# Reshaping an antibody interface against FerE

Our target was FerE, a protein from Gammaproteobacteria, and the sequence used may cover just one domain of it. The site was a mostly hydrophobic stretch of strands, bordered by loops and by polar residues on helices.

Target sequence: MTVYKISLINCMEQTDIECSDDEYIIDAAEKAGVELPYSCRAGACSTCVCLAISGTYDNSDQSFLDDEQISKGYLLACTAYPTSDVTMYTHLEKNLY

The binder was an antibody Fv with a heavy chain (HC) and a light chain (LC).

Starting sequences: VH: QVQLQESGPGLVKPSETLSLTCTVSGFSVSSYQLHWVRQAPGKGLEWLGVIDNDGDTNYNTPFTSRLTISVDTSKNQFSLKLSSVTAADTAVYYCAREDALVFDHWGQGTLVTVSS VL: EIVLTQSPDFQSVTPKEKVTITCRASQSVHYTLHWYQQKPDQSPKLLIKHGSNLESGIPSRFSGSGSGTDFTLTINSLEAEDAATYYCQQLQENTSTFGQGTKLEIK

Predicted structure:
């Protein structure tokens, strides 16, 4: 188990959390007291969408985003595991539509 | 292929309303945040405002009383109206698409001259 | 309101030299800082996004660095075609501002 730093940027505020490689990013955020939006928590909707600008992650459990959205850096925090330190923008559901 | 193209009159009289249309192709106007930017001759880029996927707008502060951005989904277009223009509004006007928090495509720009 | 201040305003440069342009934000923009190239009578062209991410199709001699308030665009081994005006841009939730621009000319 490797623990990574996840930098969450909401508008002008950056919050760093720790997330292990076997823990979903939304769950690690909850442990750290950071509220991220969610609805289904199963990777079947867009409510928890974030945009990664650096780092790597495993998003294989998600079922909502298409390949183009994934290639742009979109991920669902409710089903993504970090595989490195990650920097991402949060609260982006509106930007997706 | 993503494209944006500005159109409208190149000459507008002072105190009148400047009206421009951006026609887009390769994407739906309702699926992206869409911006207007202008550039006075020999000057830098100035952001004017945005319209989002829900039709909500936000304008650069100096323009809040004069600027209207709107969308026409049936024509796949969005528009700019700037009221009460003066010579200071002479500029090249650009439309731009935002995707993933960056302007990834710009129109060619259209010069609008405000002159009596 | 976030003000972006570029330096220098103008630079006359020799081909094959390294060129550095800076952009300073009046408050932190974290990583939402982008660089554009604009040639005369053309629309701006995206070079660098999110501080350091090179846009597809842009030559590798362009690079970006920085975060927060201090950002740098670097052109390693300048080409004649790189003569242009360069702008930084911040893009936050539903607002944006541009730097005043940096004009590069070839000696």
């Amino acid at each position: 188990m490797t623990v990574y730093k996840i930098s969450l940027i909401n508008c002008m505020e950056q919050t760093d959390i720790e997330c292990s490689d076997d823990e979903y990013i939304i769950d690690a955020a909850e442990k750290a007291g950071v509220e991220l939006p969610y609805s289904c928590r199963a990777g079947a909707c867009s409510t928890c969408v974030c945009l990664a600008i650096s780092g790597t992650y495993d998003n294989s459990d998600q079922s909502f985003l298409d390949d183009e959205q994934i290639s742009k850096g979109y991920l669902l925090a409710c089903t993504a595991y970090p595989t490195s330190d990650v920097t991402m923008y949060t609260h982006l559901e509106k930007n997706l539509y | 292929q993503v494209q944006l193209q500005e159109s409208g009159p190149g000459l507008v009289k002072p105190s009148e309303t400047l009206s421009l249309t951006c026609t887009v192709s390769g994407f739906s106007v309702s699926s992206y945040q869409l911006h207007w930017v202008r550039q006075a001759p020999g000057k830098g880029l100035e952001w004017l405002g945005v319209i989002d996927n829900d039709g909500d707008t936000n304008y650069n502060t100096p323009f809040t009383s004069r600027l209207t951005i709107s969308v026409d989904t049936s024509k796949n277009q969005f528009s700019l109206k700037l009221s009460s223009v003066t010579a200071a509004d002479t500029a090249v006007y650009y439309c731009a698409r935002e995707d993933a928090l960056v302007f990834d495509h710009w129109g060619q720009g259209t010069l609008v001259t405000v002159s009596s | 309101e976030i003000v972006l201040t570029q330096s220098p305003d103008f630079q006359s440069v020799t081909p094959k030299e390294k060129v550095t342009i800076t952009c300073r934000a009046s408050q932190s923009v974290h990583y939402t800082l982008h660089w554009y190239q604009q040639k005369p009578d053309q629309s701006p062209k995206l070079l660098i996004k999110h501080g350091s991410n090179l846009e597809s199709g842009i030559p590798s001699r362009f690079s970006g660095s920085g975060s927060g308030t201090d950002f740098t665009l670097t052109i390693n081994s300048l080409e004649a075609e790189d003569a242009a005006t360069y702008y930084c841009q911040q893009l936050q939730e539903n607002t944006s501002t541009f730097g005043q621009g940096t004009k590069l000319e070839i000696k």

Every structure and effect described here came from computer prediction, not measurement. Binder residues carry an HC or LC label, and unlabelled residues belong to FerE. Numbering runs sequentially along each chain, without an antibody scheme. Each candidate was built from and compared with the parent sequence, meaning the best design up to that point.

## 1. LC Q92L

We began with LC Q92L in CDR-L3, which left the modelled interface about the same. The glutamine had rested against Met12, and leucine reached Cys11 as well. That extra nonpolar contact brought no clear benefit, so the parent sequence stayed.

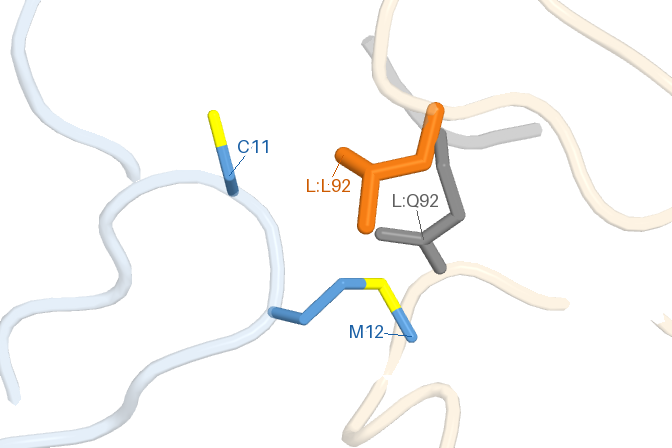
LC Q92L beside FerE Cys11 and Met12, with the old side chain gray, the new one orange and target residues blue. These views use one predicted model apiece and draw its polar contacts as dashes; the text follows the consensus of the predictions, so the two can differ.

## 2. LC V29I

With LC V29I in CDR-L1, the modelled interface held level. Valine had only grazed Tyr89, whereas the larger isoleucine leaned on Met12. LC His50 also gained packing and a hydrogen bond with Tyr89, but these additions made little difference, and the change was not kept.

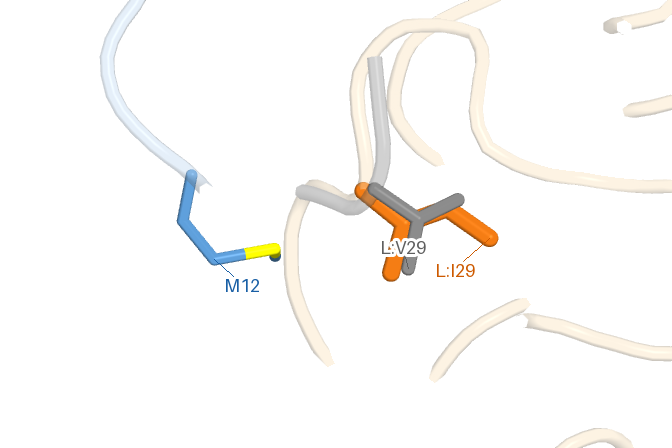
LC V29I shown with FerE Met12.

## 3. LC T32R

LC T32R, also in CDR-L1, improved the modelled interface. Threonine had hydrogen-bonded to Tyr89 through both its backbone and its side chain. Arginine kept the backbone bond and traded the other for packing against the tyrosine. Its long side chain may have fitted this surface better, although some packing on Met12, Gln14 and Lys94 was lost elsewhere. This candidate became the parent sequence.

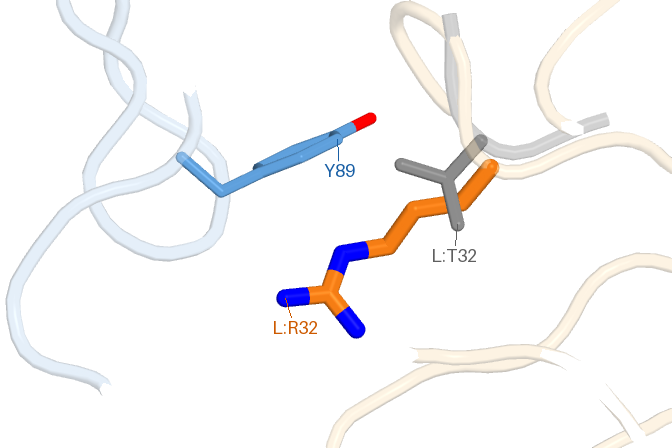
LC T32R next to FerE Tyr89.

## 4. LC H30V and LC Q92Y

Pairing LC H30V in CDR-L1 with LC Q92Y in CDR-L3 improved the modelled interface. Valine gave up histidine's hydrogen bonds to Gln14 and the Met12 backbone but stayed against Ile9 and Met12. Tyrosine covered Cys11 and Met12, where glutamine had by now made only faint contact.

LC Arg32 gained a hydrogen bond to the Cys11 backbone and packing on Met12, and LC His50 bonded to Tyr89, while HC Asp54 lost its salt bridge to Lys94. A closer fit around Cys11 and Met12 was a plausible cause, though neither change could be credited alone. Both were carried forward.

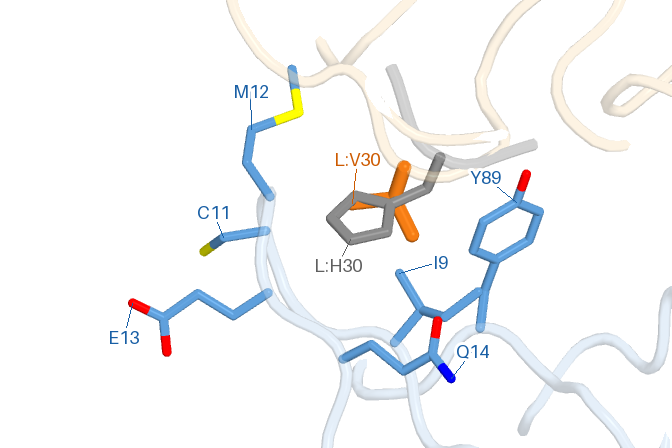
LC H30V among FerE Ile9, Cys11, Met12, Glu13, Gln14 and Tyr89.

## 5. HC D99E and LC N53W

When HC D99E in CDR-H3 was combined with LC N53W in CDR-L2, the modelled interface deteriorated. Glutamate still touched Lys72 but lost aspartate's salt bridge, despite carrying the same charge. Tryptophan lay against Ile53 without asparagine's hydrogen bond to that residue's backbone. Either polar loss could have mattered, and both changes were dropped.

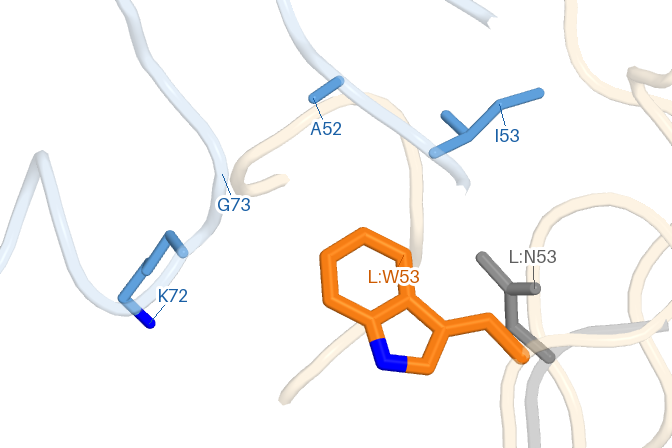
LC N53W with FerE Ala52, Ile53, Lys72 and Gly73.

## 6. HC S31T

HC S31T in CDR-H1 made no real difference to the modelled interface. Serine and threonine both merely brushed Tyr97, so the added methyl group probably had little to engage. The parent sequence kept its serine.

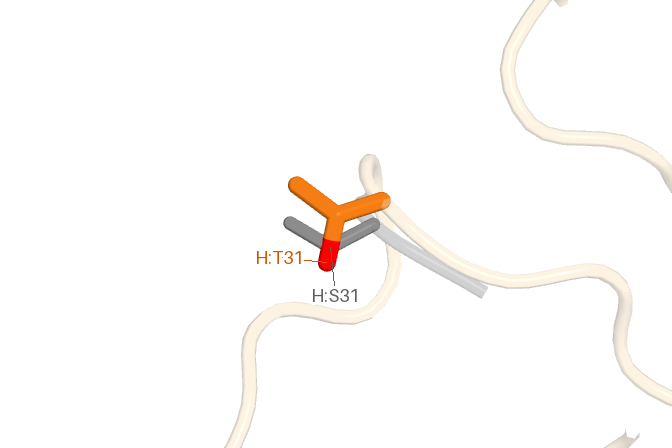
HC S31T, with no FerE residue near enough to be drawn.

## 7. LC H50W

After LC H50W in CDR-L2, the modelled interface deteriorated sharply. Histidine had packed against Ile53 and Tyr89 and hydrogen-bonded to the latter. Tryptophan extended the packing to Leu51 but lost that bond. The backbone bond to Tyr89 also shifted from LC Tyr31 to LC Arg32, suggesting that the bulkier ring disturbed a precise polar arrangement. The change was discarded.

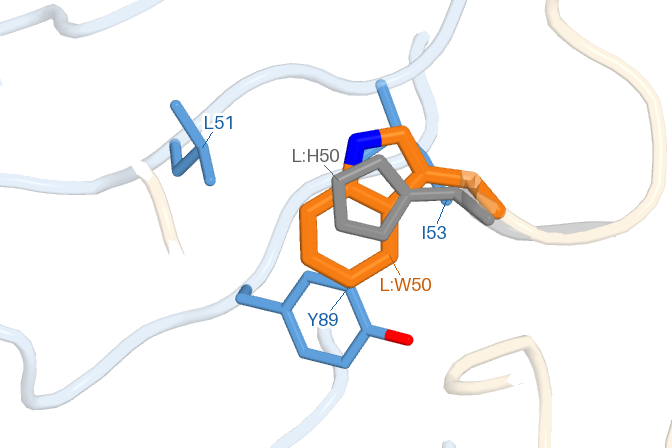
LC H50W beside FerE Leu51, Ile53 and Tyr89.

## 8. HC N53T

HC N53T in CDR-H2 left the modelled interface essentially unchanged. Asparagine had rested on Tyr97 and bonded to its backbone, while threonine scarcely reached it. Those contacts at the end of the target chain therefore seemed dispensable. The parent sequence stood.

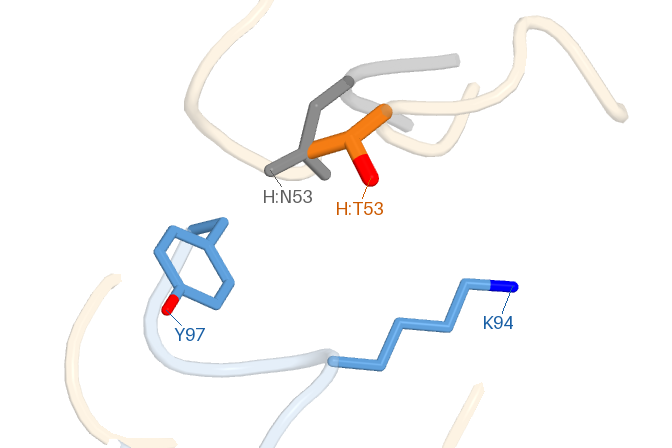
HC N53T near FerE Lys94 and Tyr97.

## 9. LC N53R and LC Y92R

This candidate carried LC N53R and LC Y92R, and its modelled interface deteriorated. The first arginine lost the hydrogen bond to the Ile53 backbone. The second found no stable partner where tyrosine had covered Cys11 and Met12, and LC Arg32 also let go of those two residues. Added charge may have suited these nonpolar surfaces poorly, but the two effects could not be separated. Neither change was kept.

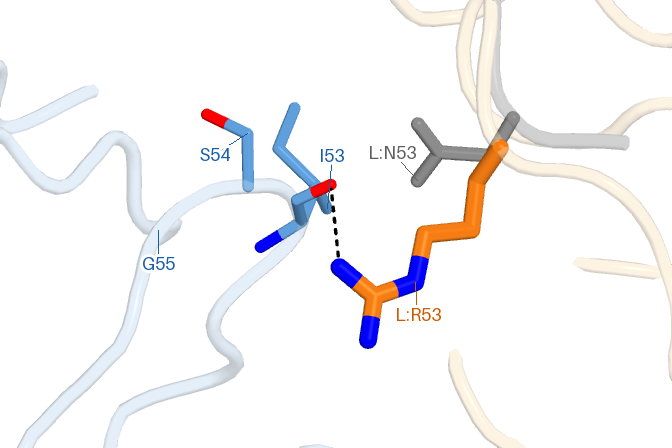
LC N53R with FerE Ile53, Ser54 and Gly55.

## 10. HC L101N

With HC L101N in CDR-H3, the modelled interface deteriorated. Leucine had nestled among Leu51, Tyr89, Leu92 and Asn95, whereas asparagine made only glancing contacts. The two side chains are similar in size, so this largely hydrophobic patch probably needed leucine's nonpolar character. Leucine stayed.

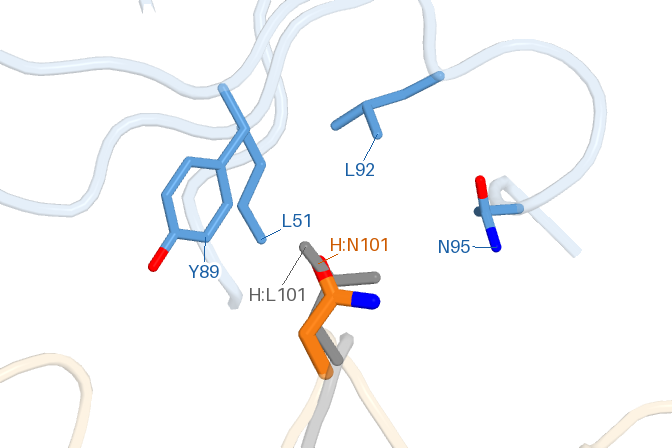
HC L101N among FerE Leu51, Tyr89, Leu92 and Asn95.

## 11. HC Y32H

HC Y32H in CDR-H1 improved the modelled interface. Tyrosine had hardly met Lys72, while the smaller histidine settled against Tyr97. HC Ala100 also gained packing on Lys72, although HC Asn53 lost its bond to the Tyr97 backbone. The new packing apparently outweighed that loss, and this candidate became the parent sequence.

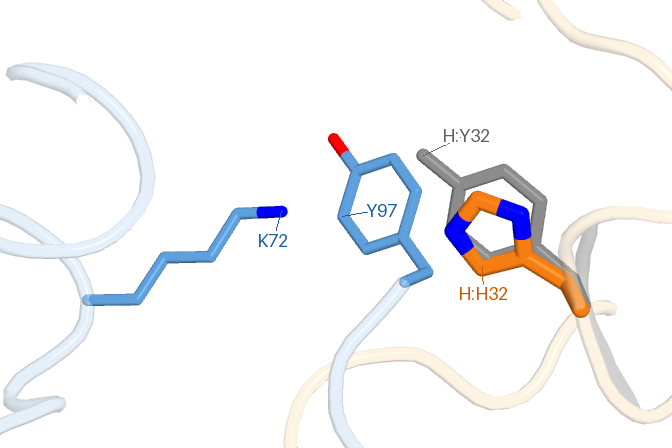
HC Y32H shown with FerE Lys72 and Tyr97.

## 12. LC R32P

Under LC R32P, the modelled interface deteriorated severely. Proline kept contact with Tyr89 but lost arginine's packing on Met12 and its hydrogen bond to the Cys11 backbone. Proline is short and cannot donate a hydrogen bond, and its rigid ring may also have strained CDR-L1. The change was rejected.

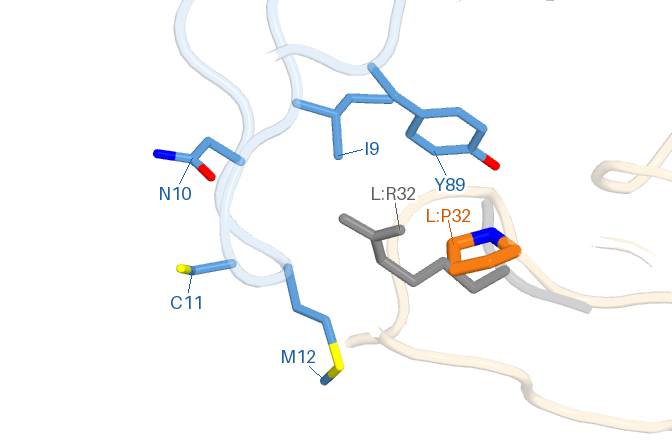
LC R32P beside FerE Ile9, Asn10, Cys11, Met12 and Tyr89.

## 13. LC R32F

LC R32F made the modelled interface deteriorate greatly. Phenylalanine retained packing on Met12 and Tyr89 and even added Ile9, but its ring could not bond to the Cys11 backbone. Packing alone seemed insufficient here, which pointed to a role for arginine's polar tip. Arginine remained.

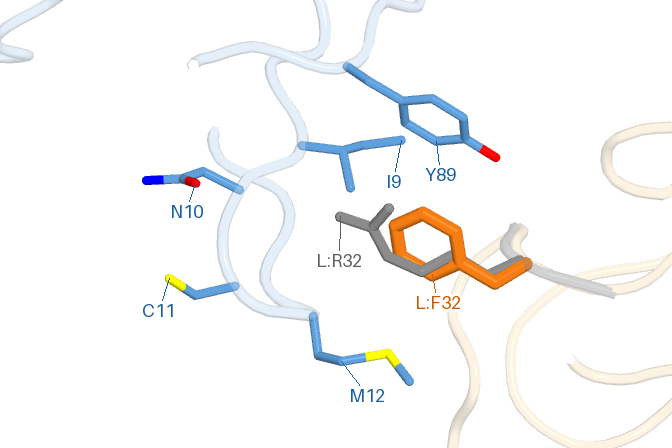
LC R32F beside FerE Ile9, Asn10, Cys11, Met12 and Tyr89.

## 14. HC Q33H and LC R32F

When HC Q33H in CDR-H1 accompanied LC R32F, the modelled interface again deteriorated steeply. Histidine lay against Tyr97, where glutamine had only skimmed Asn95. Phenylalanine once more lacked arginine's bond to the Cys11 backbone, and a new bond there from LC Tyr92 did not rescue the candidate. Given its effect alone, LC R32F was the likely cause. Neither change went forward.

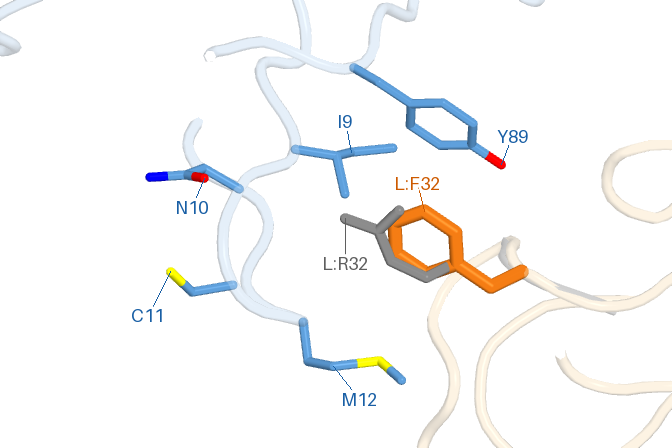
LC R32F in this candidate, with FerE Ile9, Asn10, Cys11, Met12 and Tyr89.

## 15. LC H50L

LC H50L brought a large deterioration in the modelled interface. Leucine held on to Ile53 but lost both the packing and the hydrogen bond with Tyr89, and LC Arg32 disengaged from Cys11 and Met12. As with tryptophan, hydrophobic contact apparently could not replace histidine's bond to Tyr89. The parent sequence was retained.

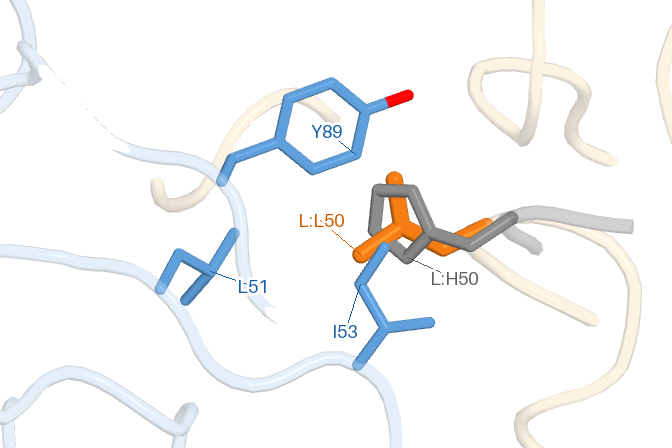
LC H50L near FerE Leu51, Ile53 and Tyr89.

## 16. LC V30H and LC Y92L

With LC V30H and LC Y92L together, the modelled interface deteriorated. The restored histidine regained its bonds to Gln14 and the Met12 backbone, while leucine kept Met12 but lost Cys11. Meanwhile LC Arg32 released Cys11 and Met12, and LC His50 lost its bond to Tyr89. These indirect losses may have outweighed the recovered bonds, though neither change could be singled out. Both were set aside.

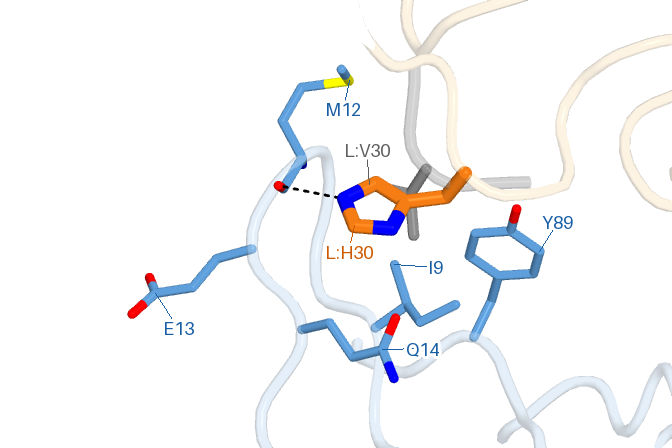
LC V30H among FerE Ile9, Met12, Glu13, Gln14 and Tyr89.

## The resulting design

Candidate 11 was the best overall, carrying LC T32R, LC H30V, LC Q92Y and HC Y32H. Its interface was confidently predicted and greatly improved over the starting model.

Final sequences: VH: QVQLQESGPGLVKPSETLSLTCTVSGFSVSSHQLHWVRQAPGKGLEWLGVIDNDGDTNYNTPFTSRLTISVDTSKNQFSLKLSSVTAADTAVYYCAREDALVFDHWGQGTLVTVSS VL: EIVLTQSPDFQSVTPKEKVTITCRASQSVVYRLHWYQQKPDQSPKLLIKHGSNLESGIPSRFSGSGSGTDFTLTINSLEAEDAATYYCQQLYENTSTFGQGTKLEIK

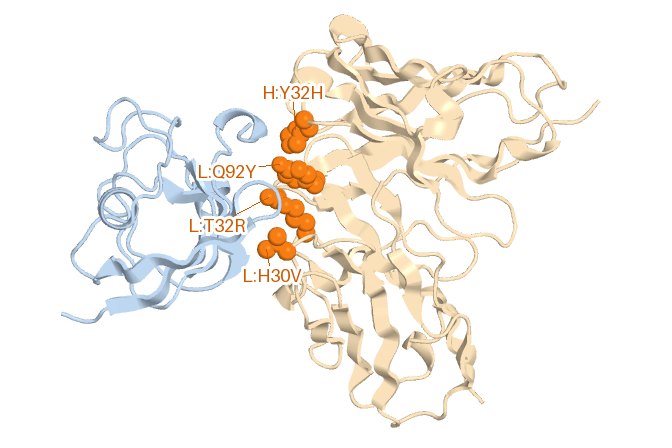
The whole final complex, with FerE pale blue, the binder pale orange and side chains that differ from the start as orange spheres.

## What the predictions favored against FerE

The predictions favored side chains that combined packing with a well-placed hydrogen bond. LC Arg32 spanned Met12 and Tyr89 while bonding to the Cys11 backbone, and LC His50 lay against Ile53 while bonding to Tyr89. Every replacement tried for either was heavily penalized.

Around them, the models favored a hydrophobic side chain at HC Leu101 and, as a pair, the small nonpolar LC Val30 and aromatic LC Tyr92 over Ile9, Cys11 and Met12. On the flank, the compact ring of HC His32 suited Tyr97. The short polar HC Asp99 and LC Asn53 looked worth keeping for Lys72 and the Ile53 backbone, although neither was changed alone. LC Tyr31 and HC Ala100 also made contacts but went untested.

The predictions argued against trading the central hydrogen bonds for hydrophobic contact, making HC position 101 polar, or placing arginines at LC positions 53 and 92 together. They gave little reason to pursue salt bridges to Lys94, which reappeared in several poorer candidates and were absent from the best.